The target was dynein light chain from Cicer arietinum.

Target sequence: MTKTKRKKNASEDPTENPISMSPPPPSSPQRPSDPPKKIIIINADMGRDMQWEAFDISVTVFEHFSEDRTIAEEIKSEFDRIYGPTWHCIVGRNFGSFVTHKPNHFVYFYLERKAVLLFKYG

Starting nanobody, numbered sequentially along the chain: QVQLQESGGGLVQAGGSLRLSCAASGNIFRFPIMGWYRQAPGKEREFVAGIVLRKTNYADSVKGRFTISRDNAKNTVYLQMNSLKPEDTAVYYCAAYRRYIDKAYWGQGTQVTVSS

Here is the predicted structure of the unmutated complex.
Amino acid sequence: MTKTKRKKNASEDPTENPISMSPPPPSSPQRPSDPPKKIIIINADMGRDMQWEAFDISVTVFEHFSEDRTIAEEIKSEFDRIYGPTWHCIVGRNFGSFVTHKPNHFVYFYLERKAVLLFKYG
Amino acid sequence: QVQLQESGGGLVQAGGSLRLSCAASGNIFRFPIMGWYRQAPGKEREFVAGIVLRKTNYADSVKGRFTISRDNAKNTVYLQMNSLKPEDTAVYYCAAYRRYIDKAYWGQGTQVTVSS
């Protein structure tokens, strides 16, 4: 379970969930937070530290946005800012893909029953 | 083995300005969630400002006077504090959070004292 207070809207919010601009957790957690989301790596050509950053950013973005297009935009934007352009990101449940990518700059994984494709090219 | 190091605290006159810095050391990993808290004597630690991804958030008491920012090239976050008031006197703590492993990191704090 990714959120205990998942918004149950009649329709998917195209811009964002009702996202709280929550501060970091307090200095002494009352209970262990929800366990880290399970990541299933399908294919990777990427250094381990960069993979971890992709996972951390993706988990954070999934908790703050619900629309696939917005999630993809936020992940790509964070990677552009951190590692320089040009990154591409695709998020969804059922898609085939075949891309050219810069060596060591590709990762494809599942998070919360969605595939996340993230790579640098161009 | 992430360590957060605050700097920039000190004594300042009311109406003055200070800029706090917080650098994460011990890894090159960036934090999507970073922020500042403060604790005045005899009070609970309270939220001051935070960044989640690209969005900023502020406590009402500092909105318009304080600005949080970060350096994209470094694991560093800043708190620019303008129009300081005596009630801003506190120890200021930097915090970072990795949601993937659900782990929070705290600095040791830096004293800010605002004299009237």

All structures and outcomes here were computed, and none has been tested by experiment.

## Mutant 1: I33→V

I33, in the binder's CDR1, packed against target T60. With I33→V, predicted binding was worse. The pose shifted and valine only grazed target P26 and T60, suggesting that isoleucine's extra reach mattered.

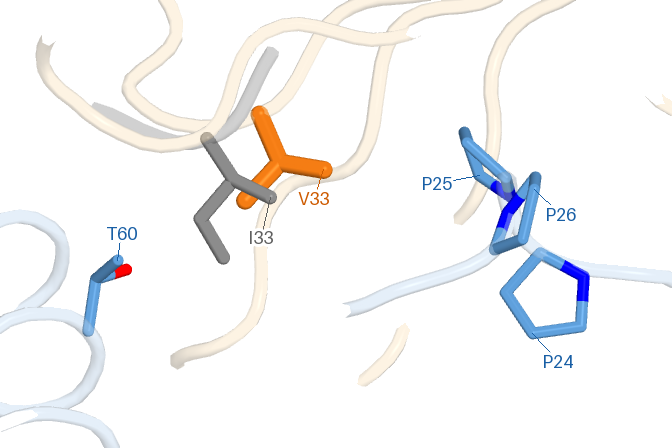
I33→V near target P26 and T60, with the old side chain gray, the new one orange and target residues blue. Dashes in these pictures mark polar contacts in a single prediction; only those that persist from model to model count as bonds in the text.

## Mutant 2: V52→T

V52, in CDR2, rested on target H64. Changed to threonine, it left the binder predicted to bind far less strongly. No reliable pose emerged. The two side chains have similar shapes, so the hydroxyl was probably unwelcome in a contact suited to a methyl group.

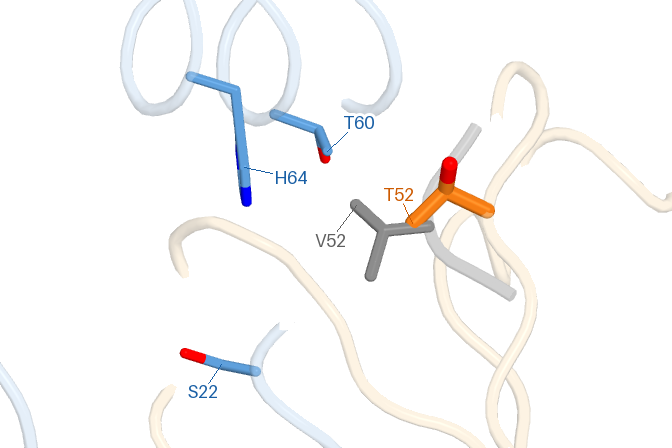
V52→T, laid onto the earlier pose, near target T60 and H64.

## Mutant 3: Y100→D

Y100, in CDR3, lay against target I39, W52, F55 and D56, and its backbone hydrogen-bonded to D56. With Y100→D, the modelled binder held the target far less firmly. It found no convincing pose, plausibly because a carboxylate suited neither the hydrophobic patch nor the neighboring acid.

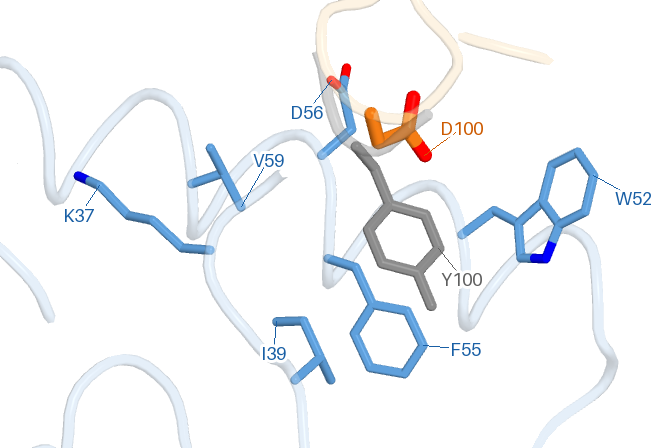
Y100→D near target I39, W52, F55 and D56.

## Mutant 4: R54→I

R54, in CDR2, formed a salt bridge with target E74 while packing against the like-charged target R81. When it became isoleucine, predicted binding worsened. The binder moved, and I54 merely brushed R81. Losing the salt bridge apparently outweighed any relief from repulsion.

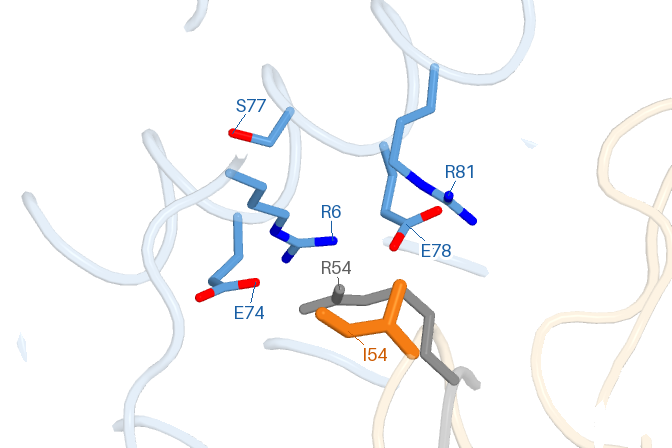
R54→I near target E74 and R81.

## Mutant 5: R99→Y + Y100→N

CDR3's R99 touched target V59, paired with E63 and hydrogen-bonded to D56 through its backbone, while Y100 covered the target's W52 patch. Changed by R99→Y + Y100→N, the binder was expected to bind much less strongly. Its placement became uncertain. A salt bridge and a hydrophobic side chain had gone together, so neither could be blamed alone.

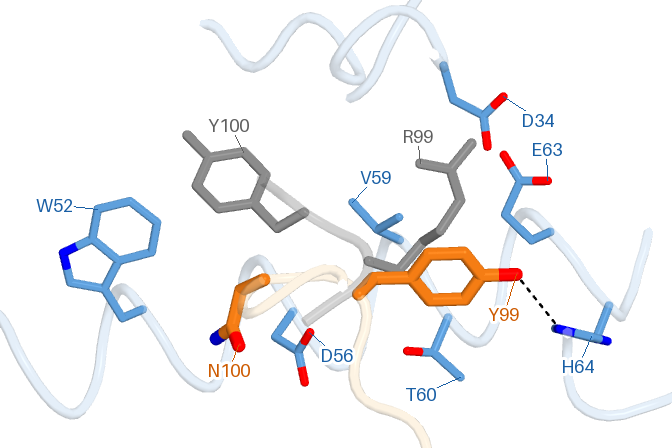
R99→Y + Y100→N near target W52, D56, V59 and E63.

## Mutant 6: Y100→R

Y100 still sat against target I39, W52, F55 and D56. With Y100→R, the predicted hold was far weaker. Again there was no dependable pose. Arginine might have complemented D56, but this patch seemed to reject either charge.

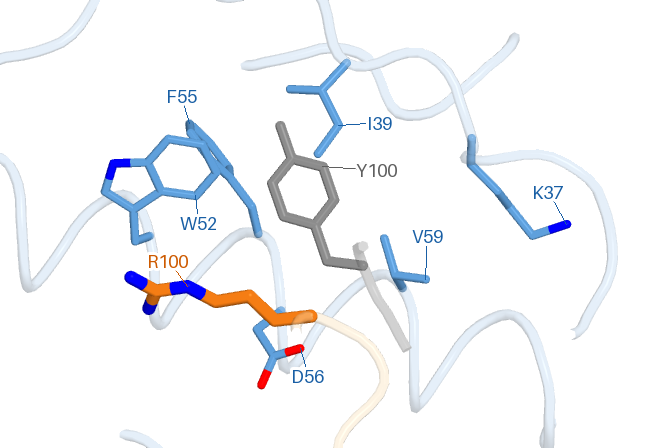
Y100→R near target I39, W52, F55 and D56.

## Mutant 7: I33→G

This change removed the CDR1 side chain that packed on target T60. When I33→G was made, the binder was predicted to bind worse. The pose shifted and glycine kept no steady contact. As with valine, shortening the side chain probably cost useful packing.

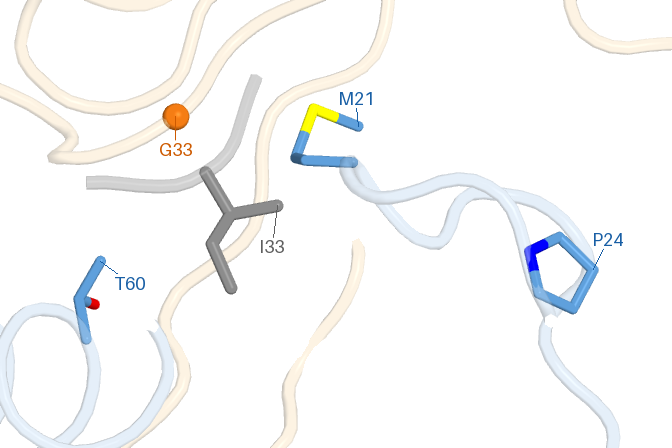
I33→G near target P24 and T60.

## Mutant 8: Y100→L + D102→N

Y100 occupied the target's hydrophobic patch, and D102, also in CDR3, hydrogen-bonded to target S33. With both changed, the binder was predicted to bind more strongly, and this became the baseline.

Leucine gave up target I39 but kept W52, F55 and the backbone bond to D56. N102 only skimmed target Q30, R31 and D34. In the shifted pose, binder R54 left target R81, gaining a salt bridge to E73 and packing on S77. A compact hydrophobe, one less negative charge or the better-placed R54 could each have helped.

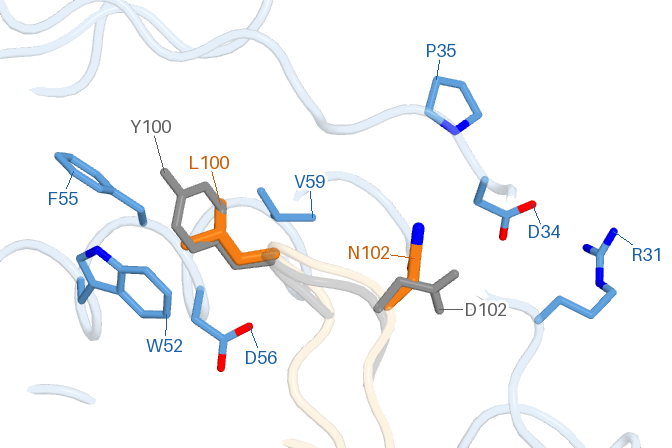
Y100→L + D102→N near target D34, W52, F55 and D56.

## Mutant 9: F29→H + L100→N

F29, in CDR1, grazed target E53, and L100 packed on target W52, F55 and D56. With F29→H + L100→N, the modelled grip was much looser than the baseline's. The pose moved, and H29 reached target D49 and W52 and hydrogen-bonded to E53. N100, however, lost F55 and the backbone bond to D56. I suspect the polar residue at 100, though it was not isolated.

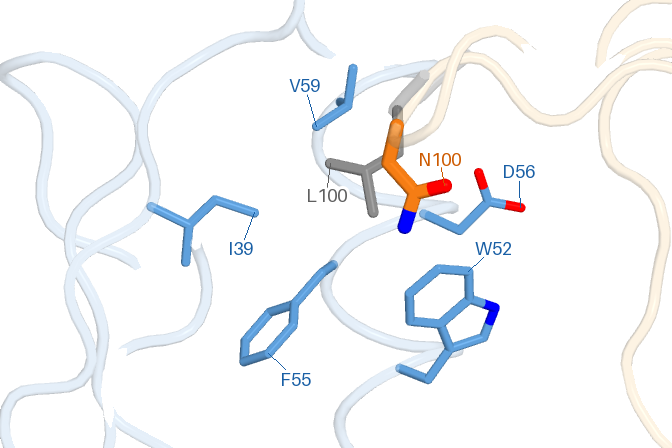
L100→N near target W52, F55, D56 and V59.

## Mutant 10: L100→F

L100 combined packing on target W52 and F55 with its backbone bond to D56. When phenylalanine replaced it, predicted binding was worse. The ring added target I39, but the backbone now bonded to target K37 instead of D56, and binder R54 lost target E73 and S77. The larger hydrophobe may have seated the loop less favorably.

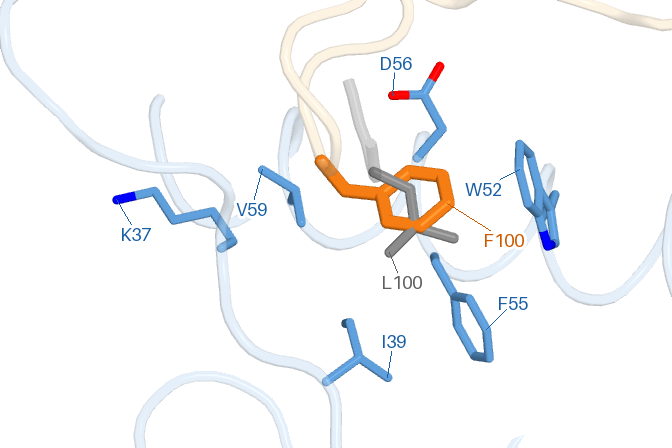
L100→F near target K37, I39, W52 and F55.

## Mutant 11: I28→P + P32→M

In CDR1, I28 lightly touched target E53, and P32 skirted target D56, I57, E78 and R81. Changed at both sites, the binder was computed to bind far less strongly. P28 made only glancing contacts and M32 no steady ones. In the shifted pose, binder I33 lost target T60 and framework F47 lost target P23. Relocating a proline may have reshaped the loop.

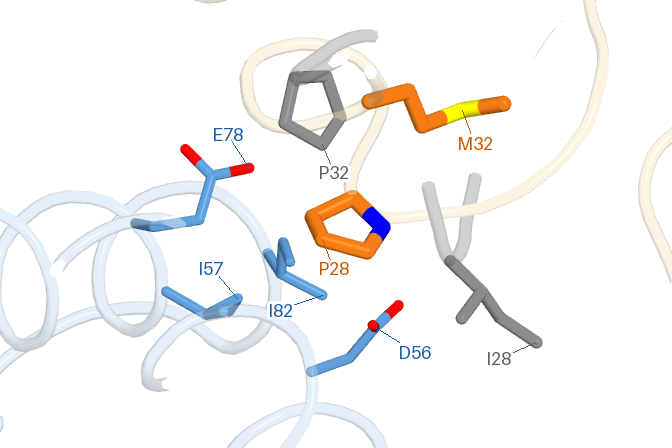
I28→P + P32→M, with the old binder laid onto the new pose, near target D56, I57, E78 and I82.

## Mutant 12: F31→W

F31, in CDR1, made only passing contact with target R81. With F31→W, the modelled binder held on about as firmly, and the baseline stayed. Although the pose shifted, tryptophan also just brushed R81, so the larger ring apparently found nothing more to pack against.

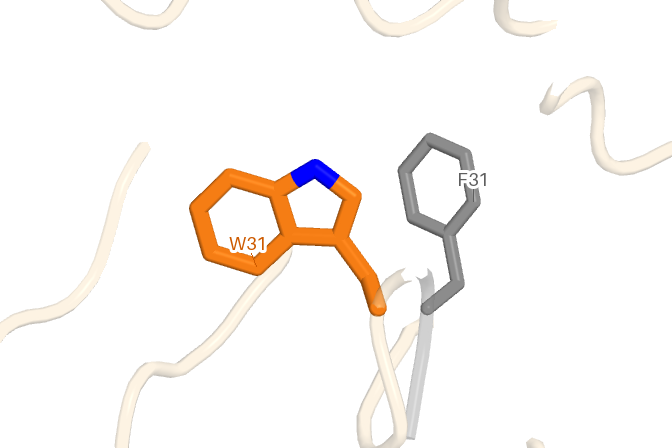
F31→W, with the old binder laid onto the new pose and no target residue close enough to draw.

## Mutant 13: P32→K + G50→L

P32 lay loosely by target D56, I57, E78 and R81, while G50, in CDR2, grazed target P23. When both changes were made, predicted binding was about equal, and neither was kept. K32 formed salt bridges with target E53 and D56, and L50 still hardly touched P23. As the pose shifted, binder R54 returned beside target R81 and binder L53 lost target T60, perhaps cancelling the gains.

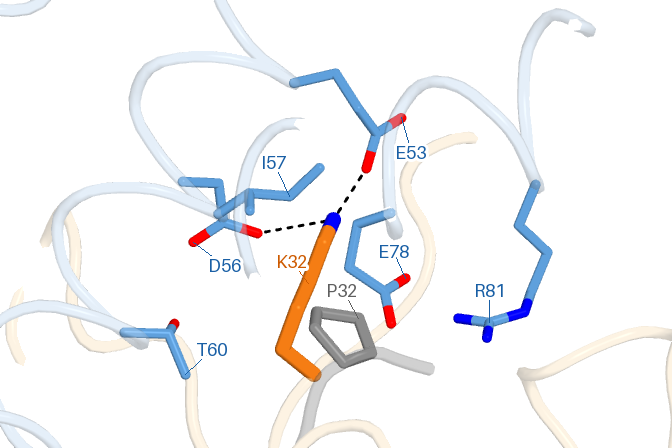
P32→K near target E53, D56, I57 and T60.

## Mutant 14: F31→R + R54→T

F31 brushed target R81, whereas R54 paired with target E73 and E74 and packed on S77. Changed by F31→R + R54→T, the binder was expected to bind less strongly. R31 gained salt bridges to target E53 and D56, but T54 scarcely reached target E74 and E78. Given the isoleucine result, losing R54 was the likelier cause.

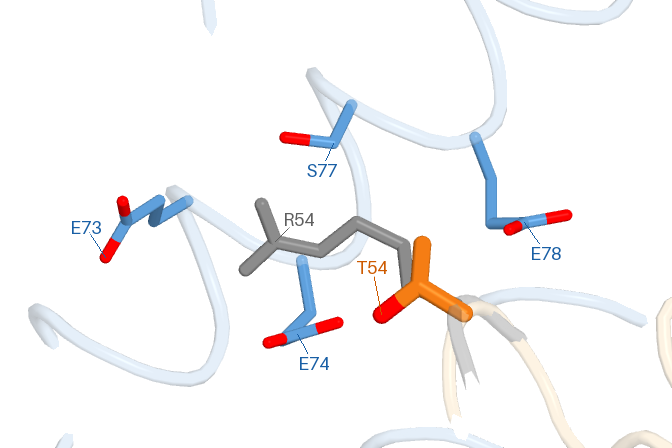
R54→T near target E73, E74, S77 and E78.

## Mutant 15: L100→P

L100 packed on target W52 and F55, with its backbone bonded to D56. With L100→P, the predicted hold was far weaker. Proline touched the patch broadly, including target I39 and V59, but its backbone bonded to K37 instead, and the pose shifted. Having no amide hydrogen and little flexibility, it probably could not preserve the arrangement at D56.

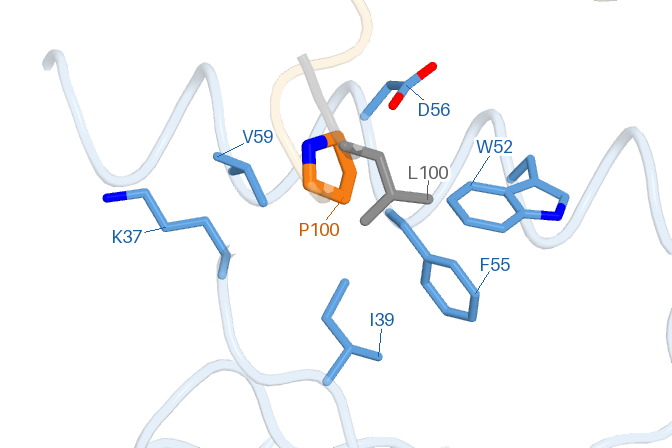
L100→P near target K37, W52, F55 and D56.

## Mutant 16: P32→S

P32 still made only faint contacts with target D56, I57, E78 and R81. When P32→S was made, predicted binding improved, giving a new baseline. Serine hydrogen-bonded to target E78. The pose adjusted so that binder F29 packed on target I82 and bonded to R81 through its backbone. A small polar residue seemed to let CDR1 settle against this helix.

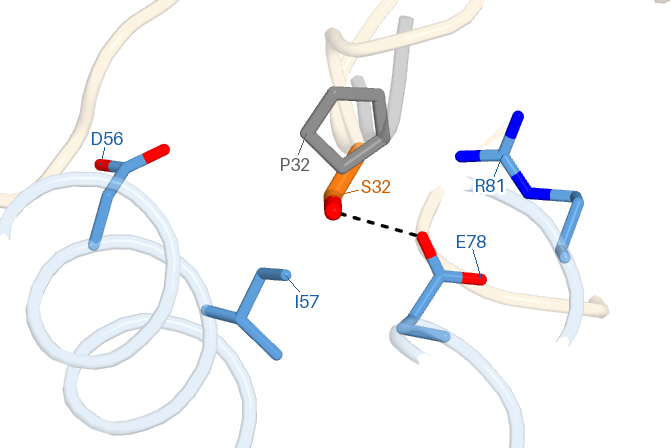
P32→S near target D56, I57, E78 and R81.

## Mutant 17: R99→S

R99 now formed salt bridges with target D34 and E63, packed on V59 and made a backbone bond to D56. Changed to serine, it left the binder predicted to bind more strongly, and the change was carried forward. S99 kept D56 and V59 and hydrogen-bonded to target T60 and E63, while binder L53 gained target F65. Short, well-placed hydrogen bonds were apparently worth more than a long, flexible side chain's salt bridges.

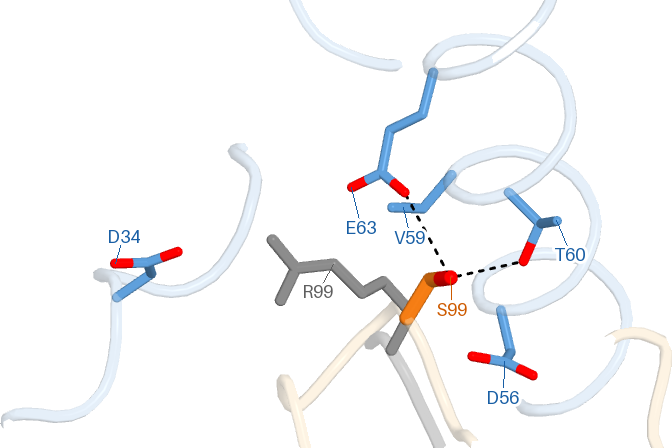
R99→S near target D56, V59, T60 and E63.

## Mutant 18: L100→Y

This change restored the original tyrosine in place of the leucine lying on target W52, F55 and D56. With L100→Y, the modelled binder held less firmly. Tyrosine kept the backbone bond and added target K37, I39 and V59, but binder L53 lost target F65 and binder K55 lost target M21. As with phenylalanine, extra bulk may have come at CDR2's expense. Here leucine was preferred to tyrosine with nothing else changed.

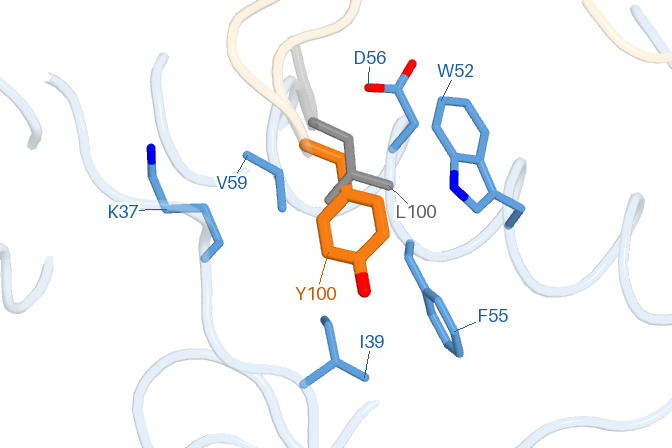
L100→Y near target K37, I39, W52 and F55.

## Mutant 19: S99→I

S99 hydrogen-bonded to target T60 and E63 and, through its backbone, to D56. When S99→I was made, predicted binding was far worse. Isoleucine packed on target V59, T60 and E63 but made none of those bonds, suggesting that hydrophobic contact could not replace them.

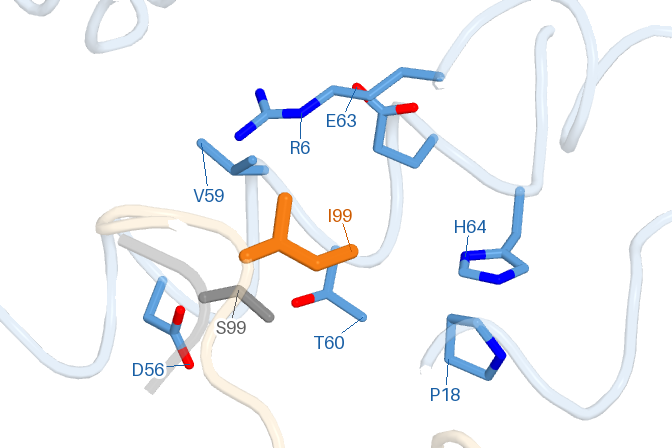
S99→I near target D56, V59, T60 and E63.

## What the target wanted

The best design was mutant 17, carrying P32→S + R99→S + Y100→L + D102→N. It had a confidently modelled interface and was predicted to bind far better than the starting nanobody.

Final sequence: QVQLQESGGGLVQAGGSLRLSCAASGNIFRFSIMGWYRQAPGKEREFVAGIVLRKTNYADSVKGRFTISRDNAKNTVYLQMNSLKPEDTAVYYCAAYRSLINKAYWGQGTQVTVSS

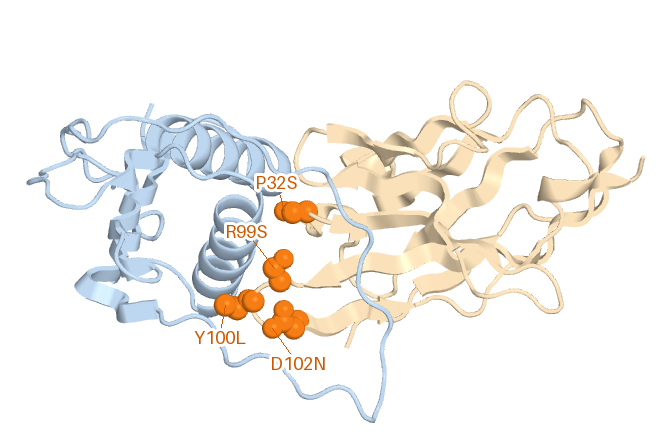
The whole final complex, with the target pale blue, the binder pale orange and the changed side chains as orange spheres.

In CDR3, the predictions favored leucine at 100 against target W52 and F55, serine at 99 bonding to target T60 and E63, and backbone bonds from both to target D56. In CDR1, they favored serine at 32 for target E78 and isoleucine at 33 for target T60. In CDR2, they favored valine at 52 against target H64 and arginine at 54 for target E73 and E74. N102 was never tested alone, and the framework contacts of Y37, F47 and W106 with the target's proline-rich loop were never varied.

The predictions argued against charge or proline at 100, probably asparagine too, and more mildly against aromatic rings there. They also disfavored isoleucine at 99, threonine at 52, shorter side chains at 33 and losing the charge at 54. Extra contacts or salt bridges brought no predicted gain in mutants that gave up established ones elsewhere.